The target is a PH domain-containing protein from a Thermoleophilaceae bacterium. The binding site combines a hydrophobic patch on its strands with an N-terminal helix, neighboring loops and an arginine-bearing stretch near its C-terminus. The binder is a helical miniprotein of 90 residues. All structures and outcomes here come from a prediction model, not from measurement, and real binding may differ.

Target sequence: MDTRTVLGELGDLVEESEEVLDMAAGINAGHDGVIVVTDRRLVFIAPRRKLSLRHDKVTSVEVKGRRLGTRIVVSLPEGRTTFSGIRQRHANDLAELVRERTPAAG

Starting binder sequence: SSPLIQALFAFARTLIADAEADIVANKARAKDPNFSKRERRRARRMAKKHAKTKDDVRKELEKLDPDDLDRAGFELLIDLIVALIKVLAE

The two are predicted to dock like this:
């Protein structure tokens, strides 16, 4: 499945009441794909990799690195995952959207 | 004009802005004596490639109406986004 097919299927992945807030190109686990942040979750879509991380399960979001090497590290109770290949401006914006929807500590 | 179609148009515009930023950065690198001759030539080639794809995509995107997008228009929108993603990944 190529990127075109994955993007074409995005309408089936996102629920009708779910609002898409932002999208960015990125890399996860060595796969080039698209990061989609909705009001409910962070979705990563690539030909051979799909990942869905509900905001209410995220424990932290960190932006690391410099302009051309920026990464987003998302932590969950079961572990961490990293999105790379993202522009720093976009990484900060995406991280903020997720943090705003992550439960407060406590 | 579904929220998803609006988000896809916004994504395409973001990718165009990224290509514009890359063009500026590559043009600056092409003139920077701190980079090797080979690196400066590569920067020039990349700036031209980004410019061509960005201009082609912008023209085609302007023909589309997010409020009146049929199936052919949607397929074109996806193709334009893919083209931008590919050139930015190089």
């Amino acid at each position: 499945m190529d990127t075109r097919t994955v993007l074409g299927e995005l309408g089936d992945l996102v629920e009708e009441s779910e609002e898409v807030l932002d999208m960015a190109a990125g890399i996860n686990a060595g796969h080039d794909g698209v990061i989609v942040v909705t009001d409910r979750r962070l979705v990563f879509i690539a030909p051979r990799r799909k990942l869905s991380l509900r905001h209410d399960k995220v424990t932290s979001v960190e932006v690391k690195g410099r302009r051309l090497g920026t990464r987003i590290v998302v932590s969950l109770p079961e572990g961490r995952t990293t999105f790379s290949g993202i522009r720093q401006r976009h990484a900060n914006d995406l991280a903020e959207l997720v943090r705003e929807r992550t439960p407060a500590a406590g | 004009s579904s929220p998803l179609i609006q988000a896809l148009f916004a994504f395409a515009r973001t990718l165009i802005a990224d290509a514009e930023a890359d063009i500026v950065a590559n043009k600056a690198r092409a003139k920077d004596p701190n980079f090797s001759k080979r690196e400066r030539r590569r920067a020039r080639r990349m700036a031209k490639k980004h410019a061509k794809t960005k201009d082609d995509v912008r023209k085609e995107l302007e023909k589309l109406d997010p409020d009146d997008l049929d199936r052919a228009g949607f397929e074109l929108l996806i193709d334009l986004i893919v083209a931008l993603i590919k050139v930015l990944a190089e």

The starting binder meets the target with its first and third helices. The first lays hydrophobic side chains against target Leu10, Val20, Met23, Ala24 and Val34, and directs acidic ones toward target Arg87, Arg89 and His90. The third lies along the target's N-terminal helix, around Arg4. Every edit is made in the binder, and each design is compared with the reference, the best design up to that point.

## Design 1: Phe11→Trp

Phe11→Trp is inferior by the score and is not kept. In the reference, this first-helix phenylalanine rests on target Met23, Ala24 and Val34, a nonpolar strand surface suited to a flat ring. With tryptophan the binder cannot be placed reliably, so its new contacts are unknown. The larger ring may not fit the available space.

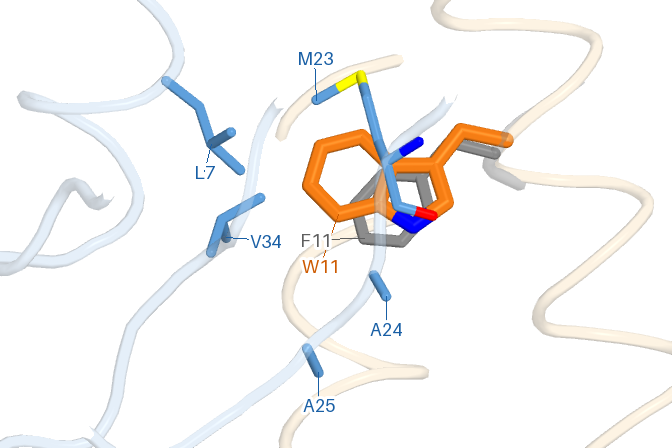
Phe11→Trp overlaid on the reference pose, with the old side chain in gray, the new one in orange and target Leu7, Met23, Ala24, Ala25 and Val34 in blue. The close-ups each come from a single predicted structure, whose polar contacts are dashed; only those that persist from model to model count as bonds in the text.

## Design 2: Leu4→Tyr

The calculation strongly disfavors Leu4→Tyr, and leucine stays. Near the start of the first helix, binder Leu4 makes a hydrophobic contact with target Leu10. The tyrosine design has no dependable pose. A long, rigid ring ending in a hydroxyl is plausibly a poor match for a spot that accommodates leucine.

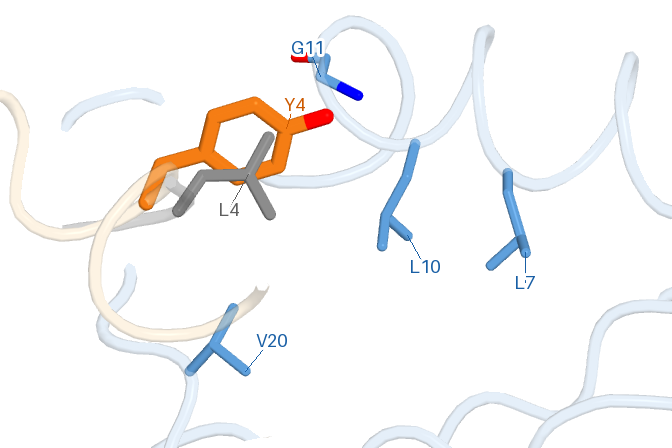
Leu4→Tyr overlaid on the reference pose, near target Leu7, Leu10, Gly11 and Val20.

## Design 3: Phe11→Val

Phe11→Val is predicted to be harmful and is dropped. Valine is hydrophobic, but probably too short to cover target Met23, Ala24 and Val34 as the ring does, and it is less suited to a helix. The binder's placement again becomes uncertain. With both a larger and a smaller residue faring worse, shape appears to matter here.

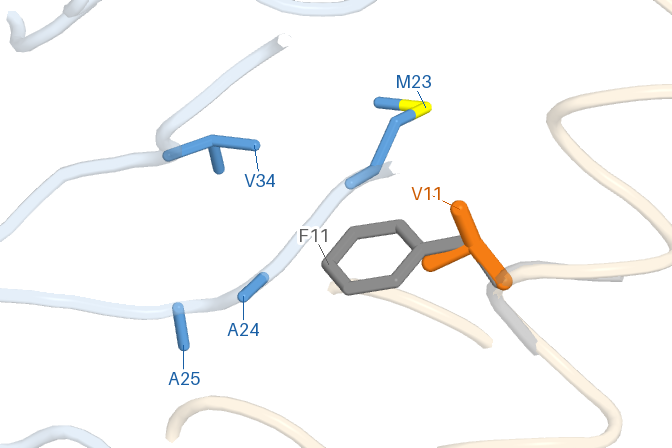
Phe11→Val overlaid on the reference pose, beside target Met23, Ala24, Ala25 and Val34.

## Design 4: Glu75→Gln

Glu75→Gln is predicted to be harmless but brings no gain, so the reference stands. On the binder's third helix, Glu75 forms a salt bridge with target Arg4, which neutral glutamine cannot do. The binder adopts a different pose, in which Gln75 lies against target Arg87. The tie therefore does not show that the salt bridge is dispensable in the original arrangement.

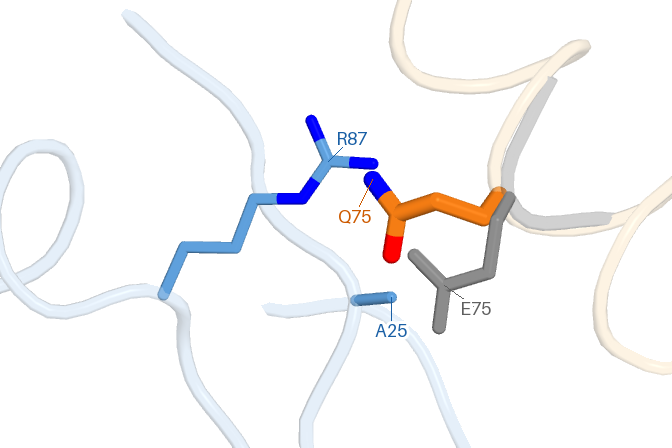
Glu75→Gln with the old binder overlaid on the new pose, near target Ala25 and Arg87.

## Design 5: Leu4→Thr

By the score, Leu4→Thr is inferior, and it is discarded. Threonine is shorter and more polar than the leucine that touches target Leu10, and no reliable pose emerges. Together with the tyrosine result, this suggests that the position prefers a medium-sized, fully nonpolar side chain.

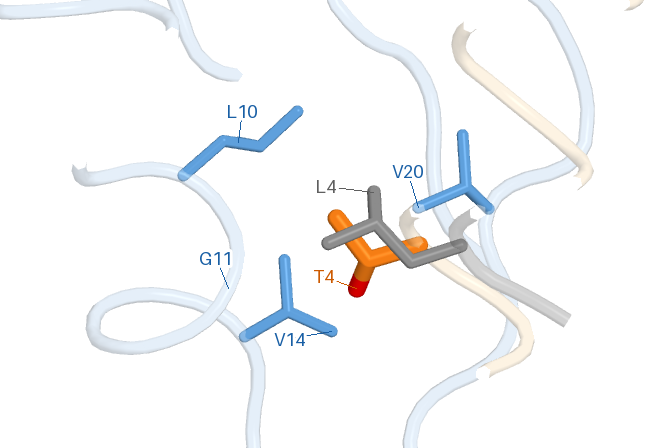
Leu4→Thr with target Leu10, Gly11, Val14 and Val20.

## Design 6: Phe11→Asn

Phe11→Asn is heavily disfavored by the calculation, so phenylalanine remains. The edit replaces the ring over target Met23, Ala24 and Val34 with a small amide, and the model finds no convincing placement. Asparagine likely covers little of the patch, where nonpolar side chains offer nothing to replace its hydrogen bonds with water.

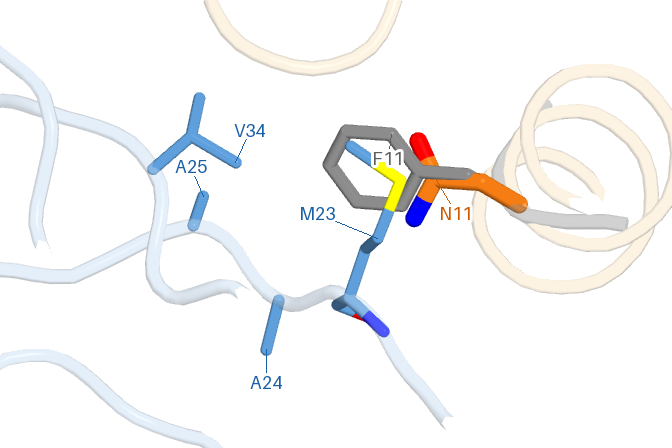
Phe11→Asn overlaid on the reference pose, beside target Met23, Ala24, Ala25 and Val34.

## Design 7: Thr14→Gln/Asp18→Phe

Thr14→Gln/Asp18→Phe is about level with the reference by the score and is not adopted. In the reference, binder Thr14 touches target His90, while binder Asp18 leans on target Arg87, forms a salt bridge with Arg89 and hydrogen-bonds to His90. The edited binder sits differently, with Gln14 against target Val6 and Phe18 against target Met1. Nonpolar contacts replace the polar network, and the effects of the two edits cannot be separated.

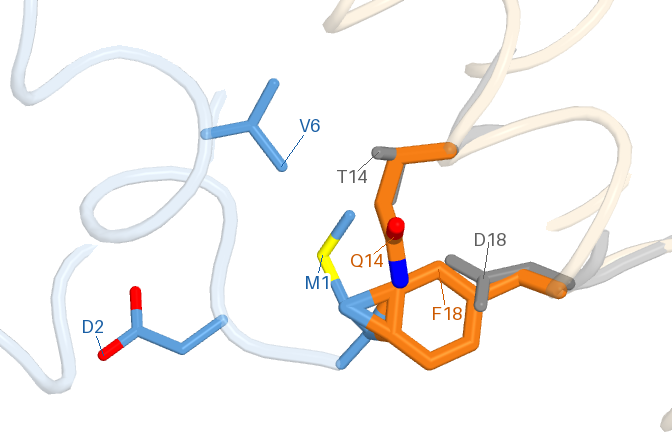
Thr14→Gln/Asp18→Phe with the old binder overlaid on the new pose, near target Met1, Asp2 and Val6.

## Design 8: Val82→Gln

The prediction for Val82→Gln is harmful, and the edit is set aside. Binder Val82, on the third helix, sits against Thr3 and Arg4 of the target's N-terminal helix. With glutamine the pose is uncertain. The longer side chain may lack room where these helices meet.

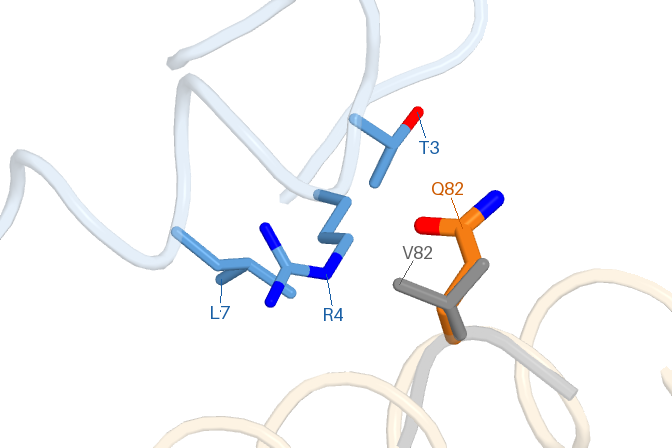
Val82→Gln overlaid on the reference pose, near target Thr3, Arg4 and Leu7.

## Design 9: Asp22→Glu

The calculation neither favors nor disfavors Asp22→Glu, which leaves the reference in place. Binder Asp22, on the first helix, forms a salt bridge with target Arg87. Glutamate has the same charge and a longer reach, yet the pose changes and Glu22 has no lasting partner on the target. Keeping a charge does not guarantee keeping its contact.

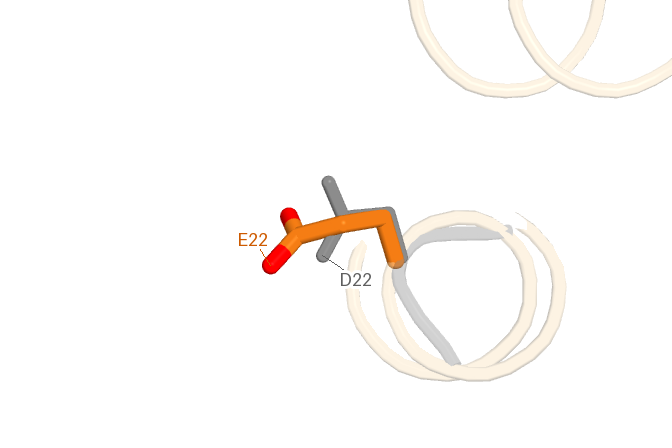
Asp22→Glu with the old binder overlaid on the new pose and no target residue near enough to draw.

## Design 10: Lys86→Asp

Lys86→Asp is superior by the score and becomes the reference. Near the end of the binder's third helix, neither residue contacts the target consistently, so direct contacts do not explain the gain. One possibility is that a negative charge suits the general neighborhood of target Arg4 better than a positive one.

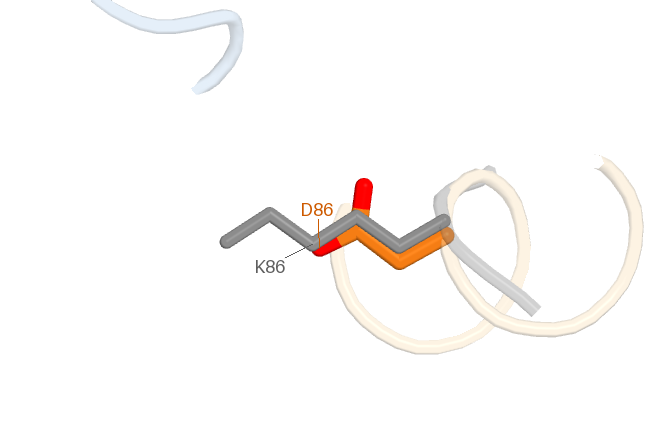
Lys86→Asp, with no target residue near enough to draw.

## Design 11: Ile85→Thr

Ile85→Thr is disfavored by the calculation and goes no further. On the third helix, binder Ile85 only grazes target Thr3, Ala25 and Val34. Threonine adds a hydrogen bond to target Thr3, while binder Phe11 loses touch with target Val34. The new bond may not repay the loss of nonpolar bulk beside the hydrophobic patch.

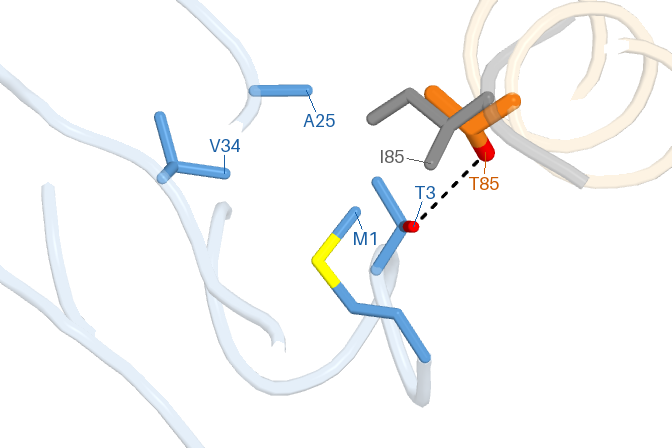
Ile85→Thr with target Met1, Thr3, Ala25 and Val34.

## Design 12: Val82→Ala

Val82→Ala is predicted to be helpful and is carried forward alongside Asp86. In the current reference, the valine touches only target Arg4, whereas alanine meets both Thr3 and Arg4. Binder Ile85 now also settles against target Thr3, and binder Asp86 hydrogen-bonds to it. The small, helix-favoring residue seems to let the helices approach more closely, which fits the poorer result with glutamine.

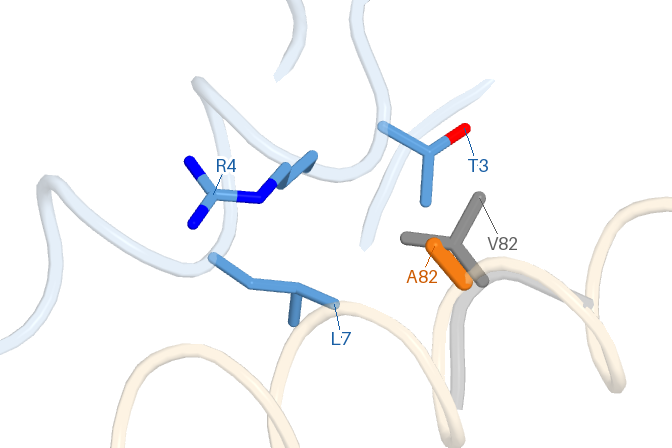
Val82→Ala with target Thr3, Arg4 and Leu7.

## Design 13: Gln6→Asn

Gln6→Asn makes no appreciable difference to the score and is not retained. Although position 6 is on the binder's first helix, neither amide has a persistent contact with the target. Shortening the side chain presumably leaves the interface as it is.

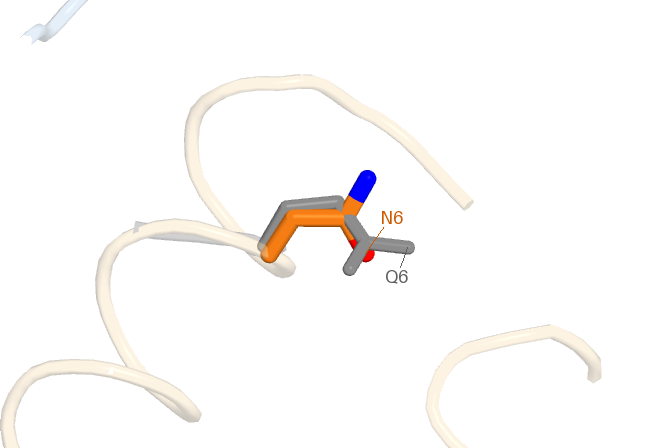
Gln6→Asn, with no target residue near enough to draw.

## Design 14: Ile81→Val

The calculation favors Ile81→Val, and this design becomes the reference. Both residues reach from the binder's third helix to target Leu7, so valine keeps the hydrophobic contact with one carbon fewer. Binder Phe11 loses its contact with target Val34, which evidently need not be costly. The contacts do not account for the gain, though reduced crowding is possible.

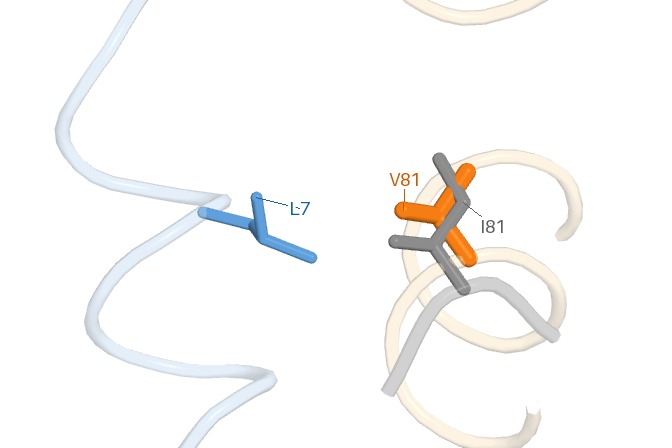
Ile81→Val with target Leu7.

## Design 15: Asp70→Gly

Asp70→Gly is predicted to be harmless, without benefit, and aspartate stays. The position lies in a binder loop and has no regular contact with the target before or after the edit. Such loops often tolerate the flexibility of glycine.

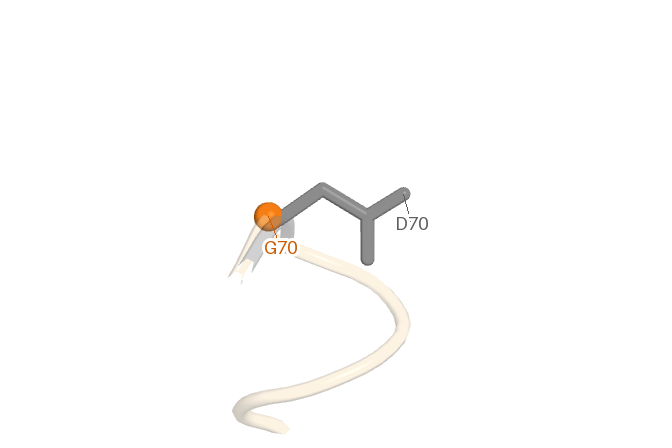
Asp70→Gly, with no target residue near enough to draw.

## Design 16: Ala7→Gly/Ala21→Glu

By the score, Ala7→Gly/Ala21→Glu is superior, and both first-helix edits enter the reference. Binder Ala7 rests on target Val20, whereas glycine only brushes Val20 and Met23. Binder Ala21 has no stable partner, but glutamate forms salt bridges with target Arg87 and Arg89. Binder Pro3 also gains a contact with target Glu18. Better charge pairing and a closer approach at the glycine are both plausible causes, and neither edit is tested alone.

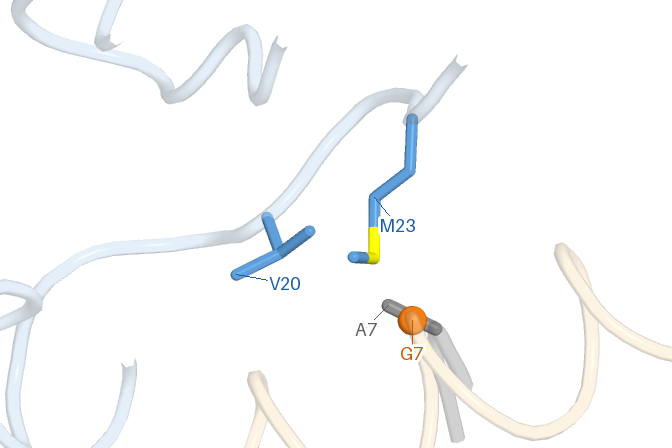
The Ala7→Gly edit with target Val20 and Met23.

## Design 17: Phe11→Met

Phe11→Met is predicted to be very harmful and is not kept. Phenylalanine in the current reference covers target Met23 and Ala24, but methionine reaches only Met23. Further along the helix, binder Asp18 no longer lies against target His90, and binder Glu21 loses its salt bridge with target Arg87. The ring may help position the whole helix in a way that a slender, flexible side chain cannot.

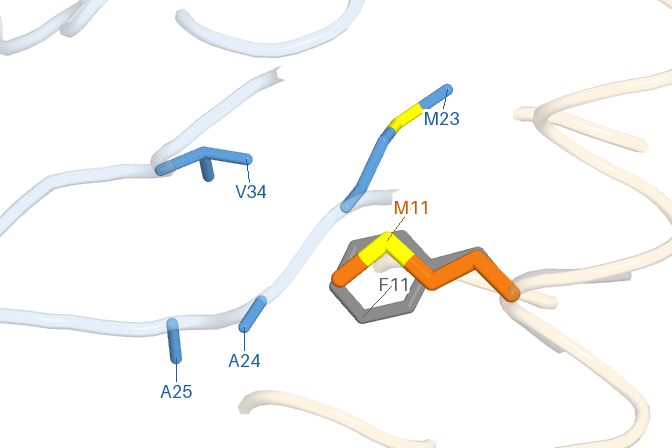
Phe11→Met with target Met23, Ala24, Ala25 and Val34.

## Design 18: Ala82→Val/Asp86→Ala

Ala82→Val/Asp86→Ala is far inferior by the score, and the reference is unchanged. Valine still touches target Thr3 and Arg4, but alanine at 86 cannot keep the aspartate's hydrogen bond to target Thr3. On the first helix, binder Pro3 parts from target Glu18, and binder Asp18 loses its hydrogen bond and packing with target His90. These distant losses suggest a small shift of the binder. Valine's disadvantage agrees with design 12, but each edit's share of this drop is unknown.

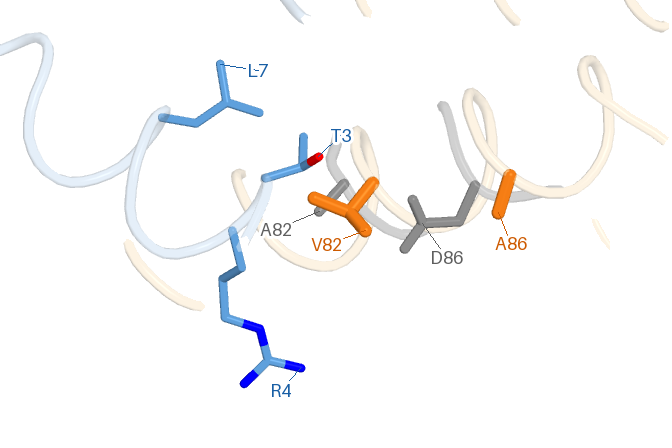
Ala82→Val/Asp86→Ala with target Thr3, Arg4 and Leu7.

## The final design

The best design overall is design 16, which carries Ala7→Gly/Ala21→Glu/Ile81→Val/Val82→Ala/Lys86→Asp. It is far superior to the starting binder by the score, and its interface is predicted with confidence.

Final binder sequence: SSPLIQGLFAFARTLIADAEEDIVANKARAKDPNFSKRERRRARRMAKKHAKTKDDVRKELEKLDPDDLDRAGFELLIDLVAALIDVLAE

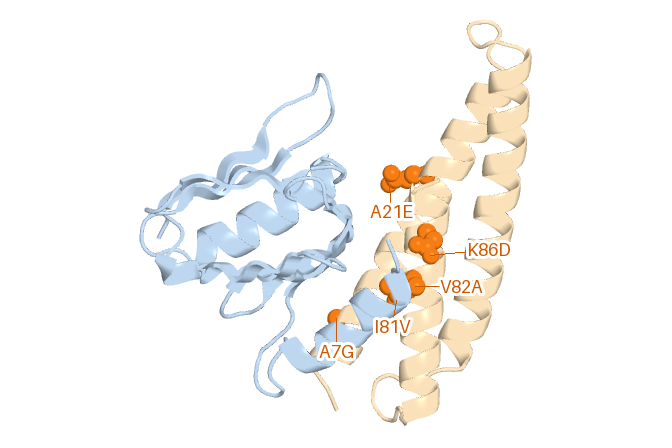
The final complex, with the target in pale blue, the binder in pale orange and side chains that differ from the start as orange spheres.

## What the target wants

The predictions favor a closely fitted hydrophobic center on the binder's first helix. Phe11 covers target Met23 and Ala24, Leu8 adjoins target Met23, and Leu4 meets target Leu10 and Val20. Tryptophan, valine, asparagine and methionine are all disfavored at position 11, as are tyrosine and threonine at position 4.

Around this center, the favored design pairs acids with the target's arginines. Binder Asp18, Glu21 and Asp22 face target Arg87 and Arg89, with binder Thr14 and Asp18 also engaging target His90. Binder Glu75 and Asp79 pair with target Arg4. The designs that alter positions 14 and 18, 22 or 75 change the pose without a predicted gain.

Along the target's N-terminal helix, the calculation prefers compact side chains: binder Val81 beside Ile78 against target Leu7, and binder Ala82 against target Thr3 and Arg4. Binder Ile85 and Asp86 complete the contact with target Thr3. The predictions argue against extra bulk at position 82, threonine at 85 and lysine at 86, while the edits tried at 6 and 70, which lack target contacts, make little difference.